Side-chain replacements in a minibinder for an archaeal SixA-family protein

The target was a SixA phosphatase family protein from Thermoproteaceae, possibly a single domain of it. The site comprised several strands, the neighbouring helices and loops, and the C-terminal tail. The starting 67-residue binder ran one strand between two target strands and laid two helices nearby.

Target sequence: MAEVLHSGKARARQTAEIFSRRLGAPVRKVDGLAPNDDPRIWASRAEALAADVMLVGHLPHLSRLASLLLVGDPQREVVKFRYSGVARLERGEAGWRLAWYVTPDIAP

Starting binder: SVERRLSLYVPNPEYFGGADDDDDDDADADVNSPRYRRMRALNAFYAELLSADTDAEVIRIIRRNLQ

In silico complex, binder last:
Amino acid sequence: MAEVLHSGKARARQTAEIFSRRLGAPVRKVDGLAPNDDPRIWASRAEALAADVMLVGHLPHLSRLASLLLVGDPQREVVKFRYSGVARLERGEAGWRLAWYVTPDIAP
Amino acid sequence: SVERRLSLYVPNPEYFGGADDDDDDDADADVNSPRYRRMRALNAFYAELLSADTDAEVIRIIRRNLQ
């Protein structure tokens, strides 16, 4: 994990700080992660990433971003996001895939 | 192209005293509260998953947790 990025809202910042300590990755506030931001902002940035990144953000934005990356349509829900769920996406030559999605139901 | 990973997480606003709409309530969570401690334990488990190098290691961590 190279960075943990957050929206700047207190809940996102505090969460990103917890992950940063556990992962040994720096935390940074970025624009484009607010609840109603245009998902195309981070879809474009995700294509330019050189390393693994975690985004700590909000609904509906992260759901729309995942839909845009996975199926090219931000309005087609393919991951039912839940609070405190974590989605891992992977970029290959053919595009983005959902590697796994884990929710609090199976966590300690 | 080189494979890269993007991890997406939405915090639960109940641990922070606010709603998840576009509310500008910037209150910090009580770090001594039972809810905050549960969130930290959950996120420690997630950090272990996110640090795994292979899908087999992810599965191993999940199976260990469910025993």

All structures were generated by a model, and all effects on binding were predicted from them rather than measured. Each step made replacements in the binder and was compared with the template, the best design up to that point.

1. The variant combining tyrosine 15 to phenylalanine and leucine 50 to tyrosine showed greatly reduced predicted binding. Leu50, on the first helix, had nestled against target Phe19, Leu23, Met54 and Trp100. Tyrosine reached target Met1 and Val53 but lost both aromatic partners, suggesting a poor fit to this hydrophobic pocket. Loop residue 15 only grazed the target in either form.

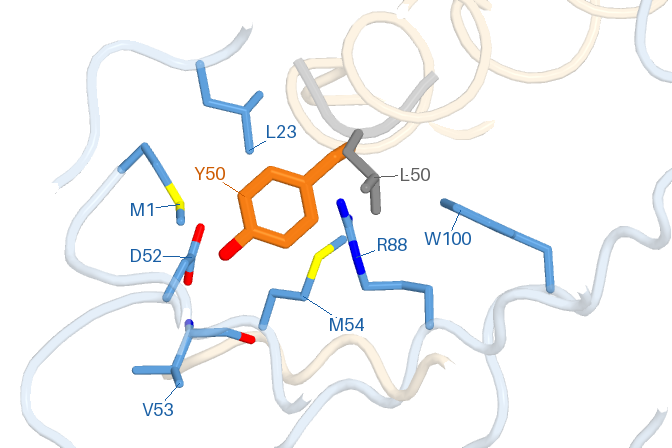
Leucine 50 to tyrosine near target Leu23, Met54 and Trp100, with the old side chain gray, the new one orange and target residues blue. Dashes in these pictures mark polar contacts in a single prediction; only those that persist from model to model count as bonds in the text.

2. With arginine 40 to glutamate, alanine 41 to arginine and serine 51 to arginine, the model indicated a stronger binder than the template. On the first helix, Arg40 had sat near the like charge of target Arg22, whereas glutamate formed a salt bridge with target Arg21 and touched Ile18. Arg51 hydrogen-bonded to the backbone of target Arg22, while Arg41 made no lasting contact. Better charge matching plausibly contributed, and all three were carried forward.

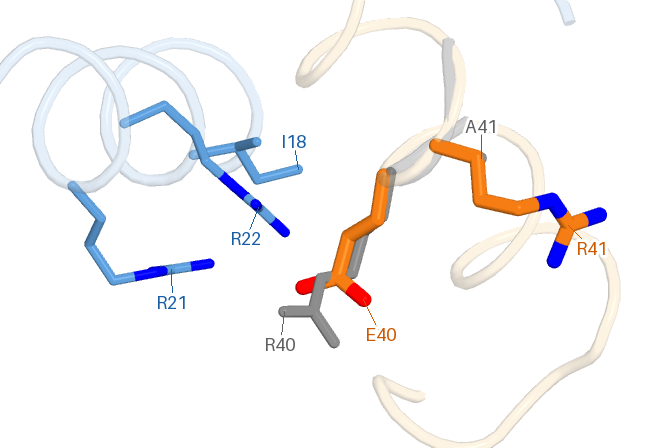
Arginine 40 to glutamate and alanine 41 to arginine, with target Ile18, Arg21 and Arg22.

3. Proline 11 to aspartate, phenylalanine 16 to valine and alanine 44 to serine gave a weaker predicted hit. In the loop after the strand, Asp11 lost proline's contacts with target Thr15 and Val56, and Val16 scarcely reached target Arg11, on which phenylalanine had rested. New hydrogen bonds, including one from Ser44 to target Arg22, apparently did not make up for the lost packing.

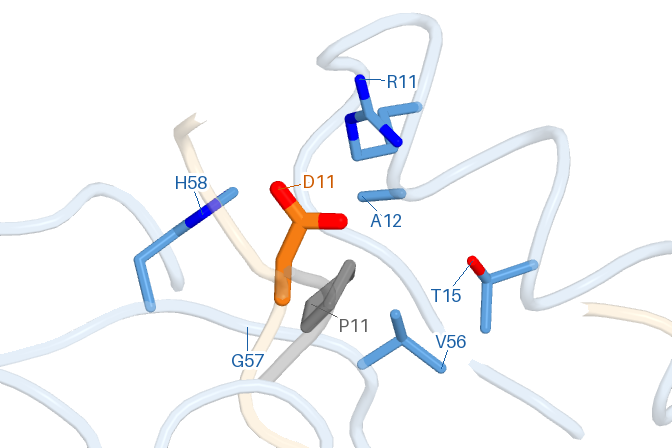
Proline 11 to aspartate, with target Arg11, Thr15, Val56 and His58.

4. The variant with leucine 6 to glutamate, serine 7 to asparagine and proline 13 to alanine was probably a far weaker binder than the template. Leu6 had lain against target Val53, Leu55 and Trp96. In a shifted pose, Glu6 instead paired with target Arg91, Asn7 lost the backbone bond to target Leu55, and Ala13 left target Tyr83. A charge at a hydrophobic strand position may have forced the shift.

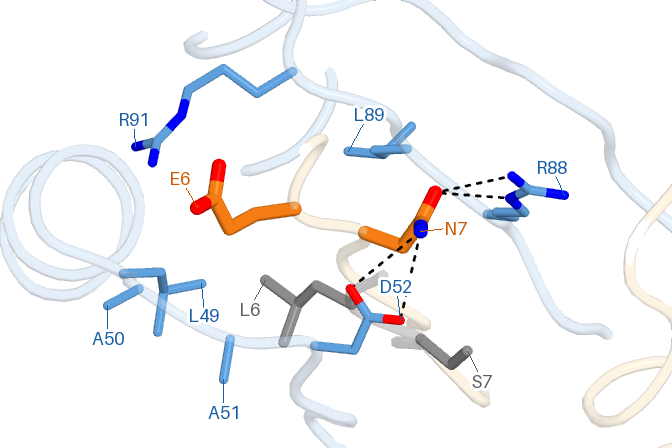
Leucine 6 to glutamate and serine 7 to asparagine, with the old binder laid onto the new pose near target Asp52, Arg88 and Arg91.

5. With arginine 5 to leucine and leucine 50 to alanine, the binder was expected to underperform the template by a wide margin. Leu5 gave up salt bridges to target Asp52 and Glu90 and a backbone bond to Val53. Ala50 lost all of leucine's side-chain packing, probably leaving the pocket underfilled.

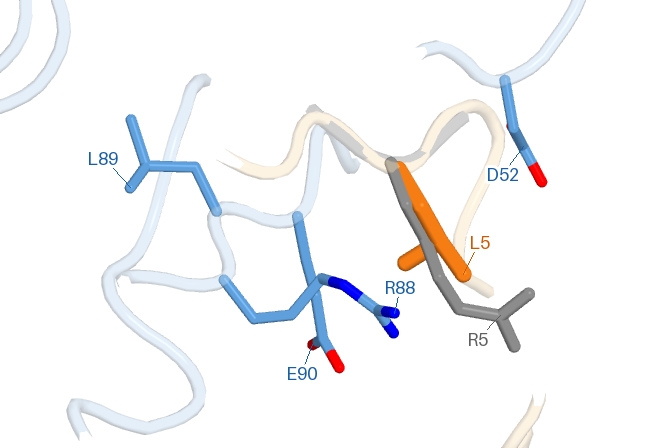
Arginine 5 to leucine, with target Asp52, Arg88 and Glu90.

6. For serine 7 to tyrosine and alanine 47 to leucine, the model returned impaired binding. Tyr7 kept serine's hydrogen bonds and additionally touched target Met1 and Trp100. Leu47 met target Arg22 and Leu23, as alanine had. Crowding was possible, but the contacts did not clearly explain the decline.

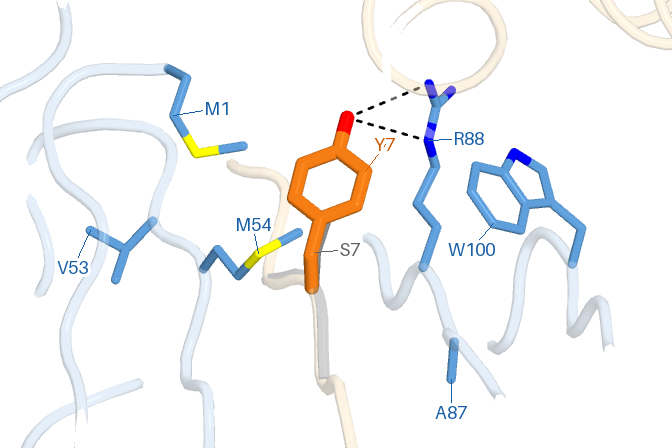
Serine 7 to tyrosine, with target Met1, Met54, Arg88 and Trp100.

7. Leucine 8 to isoleucine, aspartate 22 to glutamate and aspartate 28 to tyrosine left predicted binding about unchanged, and the template stayed. Ile8 retained target Leu62, Phe81 and Leu89 but lost Leu55 and Ala66. In the long loop, residues 22 and 28 lost salt bridges to target Arg11 and Arg13, though Tyr28 packed against and hydrogen-bonded to the latter. Gains and losses may have cancelled.

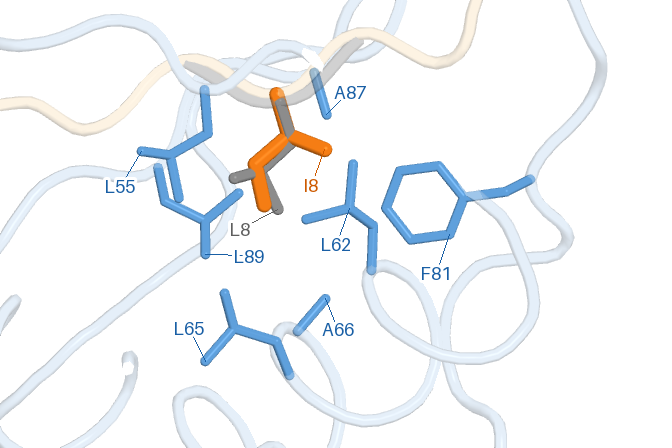
Leucine 8 to isoleucine, with target Leu55, Leu62, Phe81 and Leu89.

8. Serine 7 to aspartate with aspartate 28 to glutamate made, by the model's reckoning, a stronger binder. Asp7 preserved the strand's backbone pairing and turned a hydrogen bond with target Arg88 into a salt bridge. Glu28 kept its predecessor's contacts with target Arg13 and Gln14. The new charge pair was the likelier cause, and both replacements entered the template.

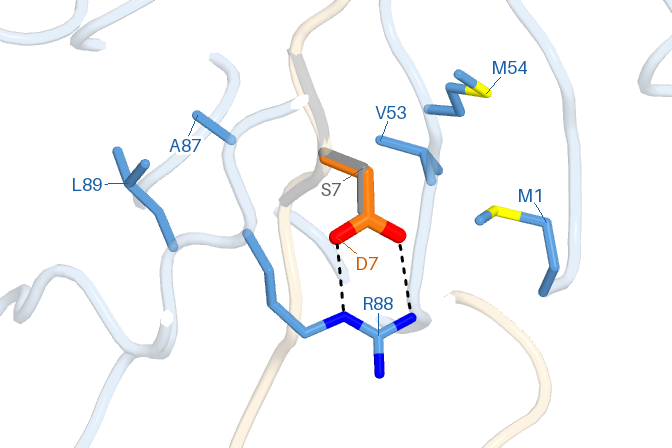
Serine 7 to aspartate, with target Met1, Met54 and Arg88.

9. The binder with tyrosine 36 to leucine and leucine 42 to phenylalanine was a weaker hit in the prediction. On the first helix, Leu36 no longer reached target Ile18, and Phe42 exchanged target Pro104 for Ser84 and Ala107. Both replacements stayed hydrophobic, so length and shape presumably mattered.

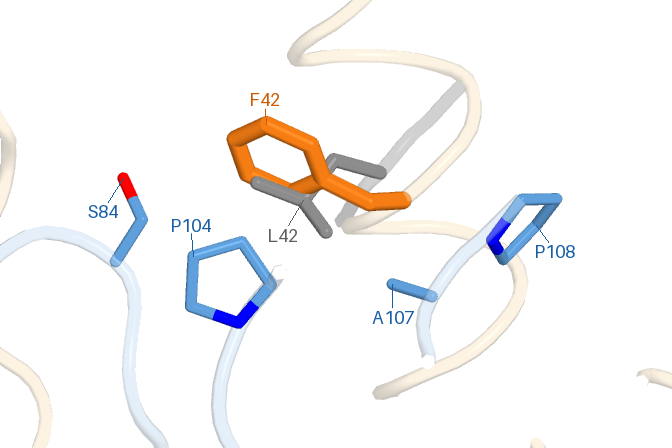
Leucine 42 to phenylalanine, with target Ser84, Pro104 and Ala107.

10. Alanine 27 to valine, tyrosine 46 to isoleucine and alanine 47 to tryptophan probably gave a much weaker binder than the template. Tyr46 had spanned target Phe19, Ser84 and Val86 and hydrogen-bonded to the Ser84 backbone; the shorter isoleucine, lacking a hydroxyl, retained only Phe19. Trp47 added a bond to the target Arg22 backbone, but its bulk may have disturbed binder Leu50, which lost target Trp100. Residue 27 remained marginal.

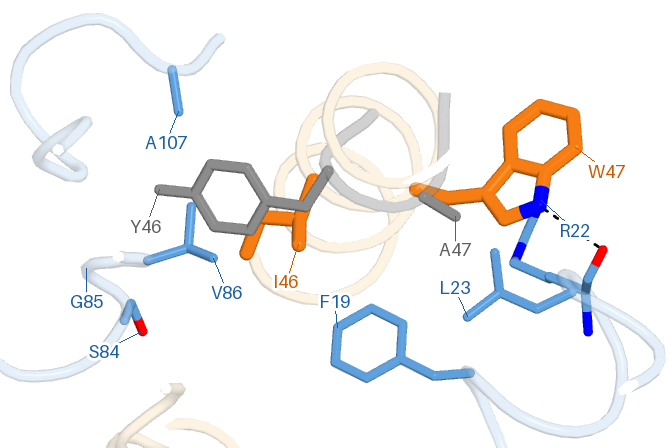
Tyrosine 46 to isoleucine and alanine 47 to tryptophan, with target Phe19, Arg22, Ser84 and Val86.

11. With aspartate 22 to serine and asparagine 43 to leucine, the binder was predicted to outbind the template. Asn43 had touched only target Phe19, whereas leucine also covered Thr15 and Ile18, a largely nonpolar helix face that should suit it better than an amide. Residue 22 had no persistent contact before or after, although neighbouring Asp21 gained a hydrogen bond to target His58. Both replacements were kept.

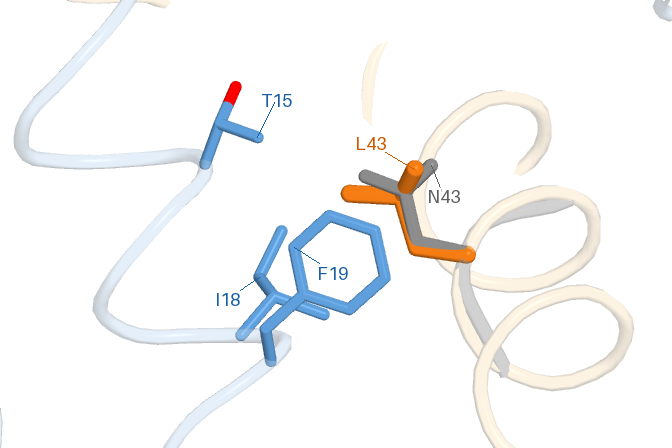
Asparagine 43 to leucine, with target Thr15, Ile18 and Phe19.

12. For aspartate 24 to arginine and aspartate 26 to asparagine, the model output was essentially unaltered binding, and neither was adopted. Loop residue 24 stayed clear of the target. Asn26 lost packing against target Lys9 and Ala10 but kept the hydrogen bond to the Ala10 backbone, which evidently needed no charge.

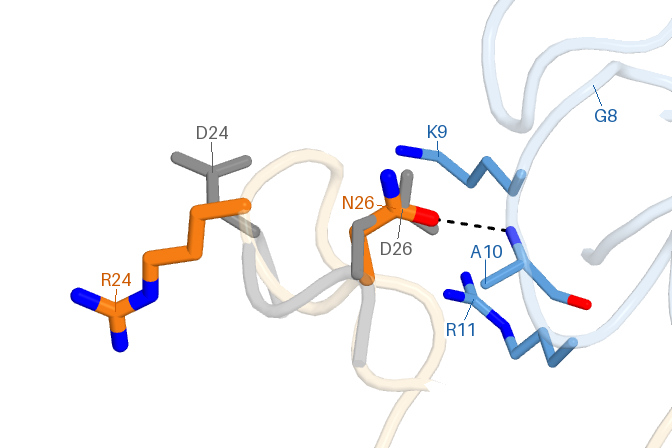
Aspartate 26 to asparagine and aspartate 24 to arginine, with target Lys9, Ala10 and Arg11.

13. The variant with tyrosine 15 to phenylalanine, aspartate 26 to asparagine and leucine 49 to valine showed little change in predicted binding and was not retained. Val49 held target Trp100 but lost Val102, which binder Tyr46 picked up, perhaps in compensation. Phe15 remained peripheral, and Asn26 behaved as before.

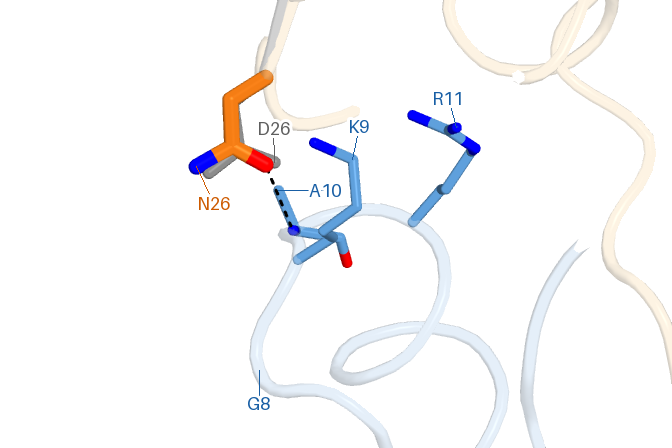
Aspartate 26 to asparagine, with target Gly8, Lys9 and Ala10.

14. Tyrosine 15 to phenylalanine and aspartate 26 to asparagine alone were judged by the model about as good as the template, which stayed. Asn26 touched target Lys9 and still bonded to Ala10, while Phe15 only brushed target Ser84. By comparison, Val49 had cost little in step 13, and Tyr50 was the likely liability in step 1.

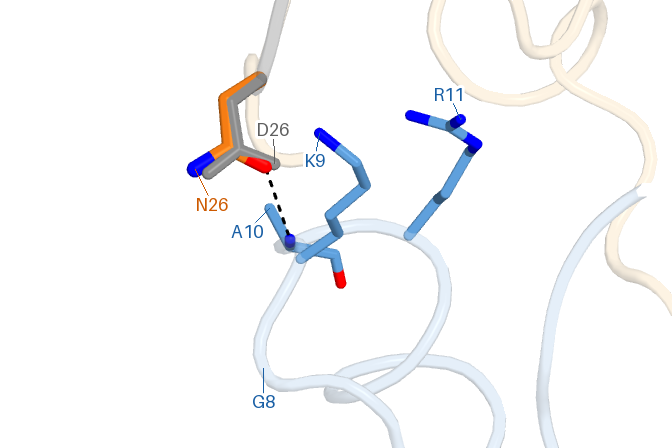
Aspartate 26 to asparagine beside target Lys9, Ala10 and Arg11.

15. Arginine 5 to tyrosine, alanine 44 to glutamate and asparagine 65 to glutamine gave a comparable predicted hit and were not adopted. Tyr5 lost the salt bridge to target Glu90 but removed a like charge beside Arg88 and kept the backbone bonds. Glu44 merely rested on target Arg22, and Gln65, on the second helix, traded a hydrogen bond to target Ile106 for contact with Ala107. The dispensable charge at position 5 pointed toward Ala50 as the main problem in step 5.

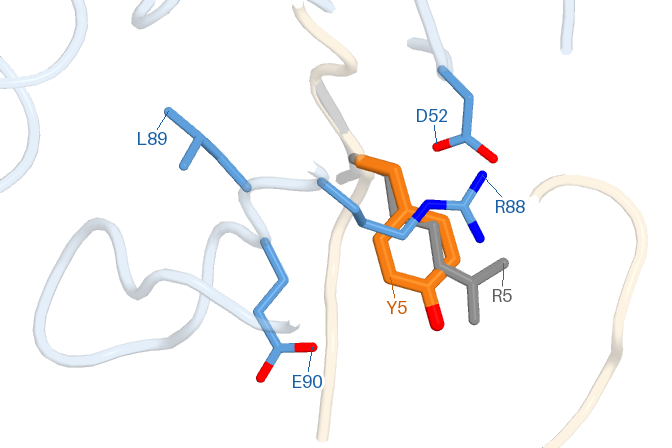
Arginine 5 to tyrosine, with target Asp52, Arg88 and Glu90.

16. With alanine 47 to proline and arginine 51 to glutamate, the variant was probably weaker than the template. Pro47 kept alanine's contacts, but proline lacks the amide hydrogen that a helix needs and may have strained it. Glu51 touched target Leu23 and lost the hydrogen bond to the Arg22 backbone.

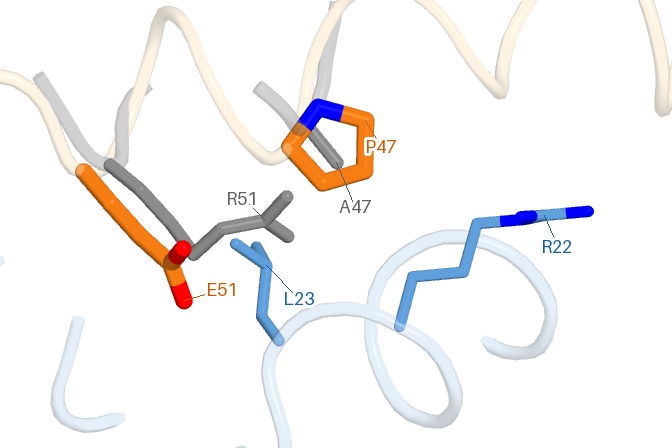
Alanine 47 to proline and arginine 51 to glutamate, with target Arg22 and Leu23.

17. Given valine 2 to glutamine, tyrosine 9 to alanine and glutamate 28 to glutamine, the binder was expected to fall far short of the template. Tyr9 had packed among target Thr15, Phe19, Met54 and Ser84 to Val86, whereas alanine kept only the backbone bonds. The vacated space was probably the main cost, although Gln2 also left target Glu90 and Gln28 lost the salt bridge to target Arg13.

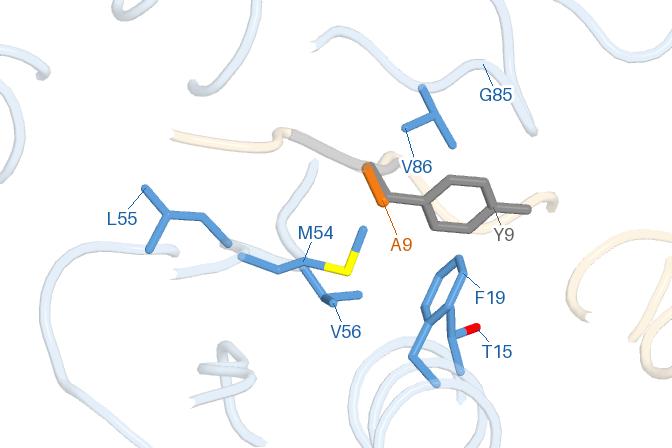
Tyrosine 9 to alanine, with target Thr15, Phe19, Met54 and Val86.

18. For glutamate 3 to tryptophan and asparagine 12 to proline, the model reported impaired binding. Trp3 added packing along target Arg91 to Glu93, but Pro12 only skimmed target Tyr83, against which asparagine had lain. Binder residues 10, 11 and 13 also lost contacts, suggesting that proline had distorted the end of the strand and its loop.

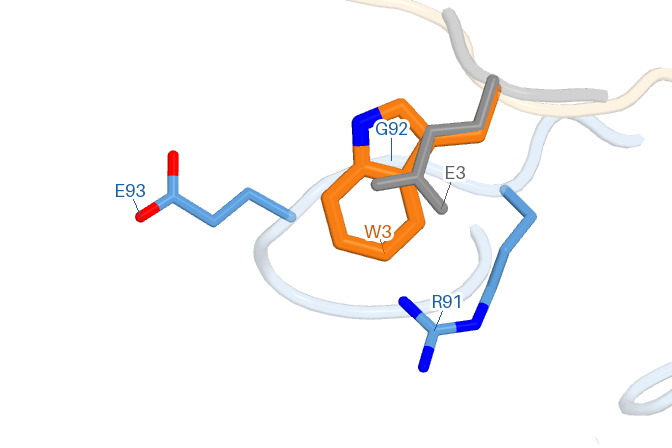
Glutamate 3 to tryptophan, with target Arg91, Gly92 and Glu93.

19. The variant with arginine 5 to phenylalanine and aspartate 21 to glutamate showed roughly unchanged predicted binding and was not adopted. Like tyrosine, Phe5 lay across target Asp52, Arg88 and Glu90 with its backbone bonds intact. Glu21 preserved the salt bridge to target Arg11 and the hydrogen bond to His58, so either acid seemed to serve.

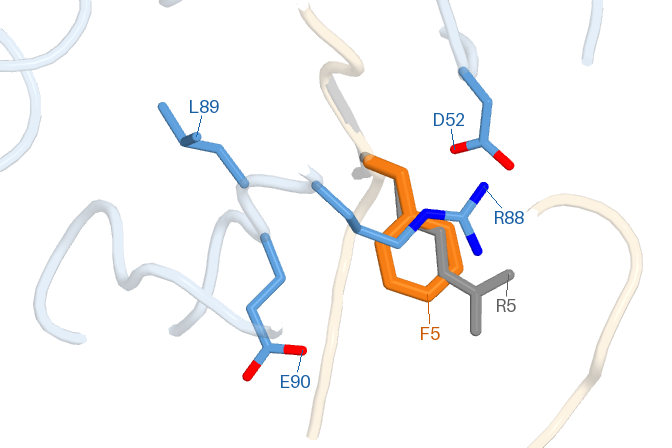
Arginine 5 to phenylalanine, with target Asp52, Arg88 and Glu90.

The best design was the template from step 11, carrying Asp7, Ser22, Glu28, Glu40, Arg41, Leu43 and Arg51. It was predicted to bind far better than the starting binder, with a confidently modelled interface.

Final binder: SVERRLDLYVPNPEYFGGADDSDDDDAEADVNSPRYRRMERLLAFYAELLRADTDAEVIRIIRRNLQ

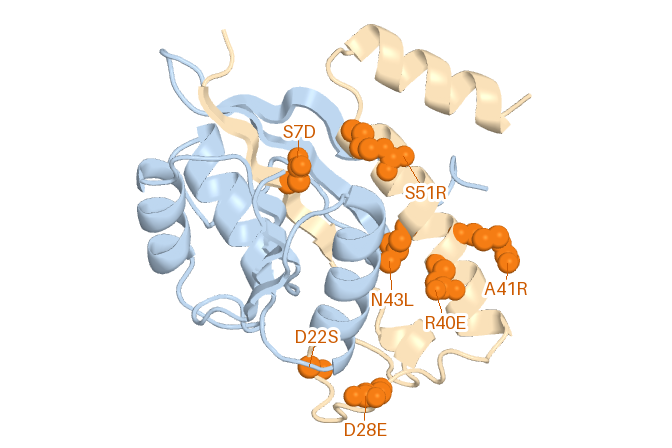
The final complex, with the target pale blue, the binder pale orange and side chains differing from the start shown as orange spheres.

Overall, the predictions favored a strand paired with the target backbone on both sides, with hydrophobic side chains at binder positions 6, 8 and 10 and a large aromatic, tyrosine, at 9. On the first helix, they favored Leu43, Tyr46 and Leu50 around target Phe19, a small alanine at 47, and Arg51 reaching the target Arg22 backbone. Acidic residues at 7 and 40 suited target Arg88 and Arg21, and those at 21 and 28 paired with target Arg11 and Arg13. Positions 5, 15, 24, 26 and 49 tolerated some change. Although replacements were tested only in combination, the predictions argued against a charge at 6, shrinking 9, 16, 36 or 46, enlarging or shrinking 50, bulk at 7, 42 or 47, and proline at 12 or 47.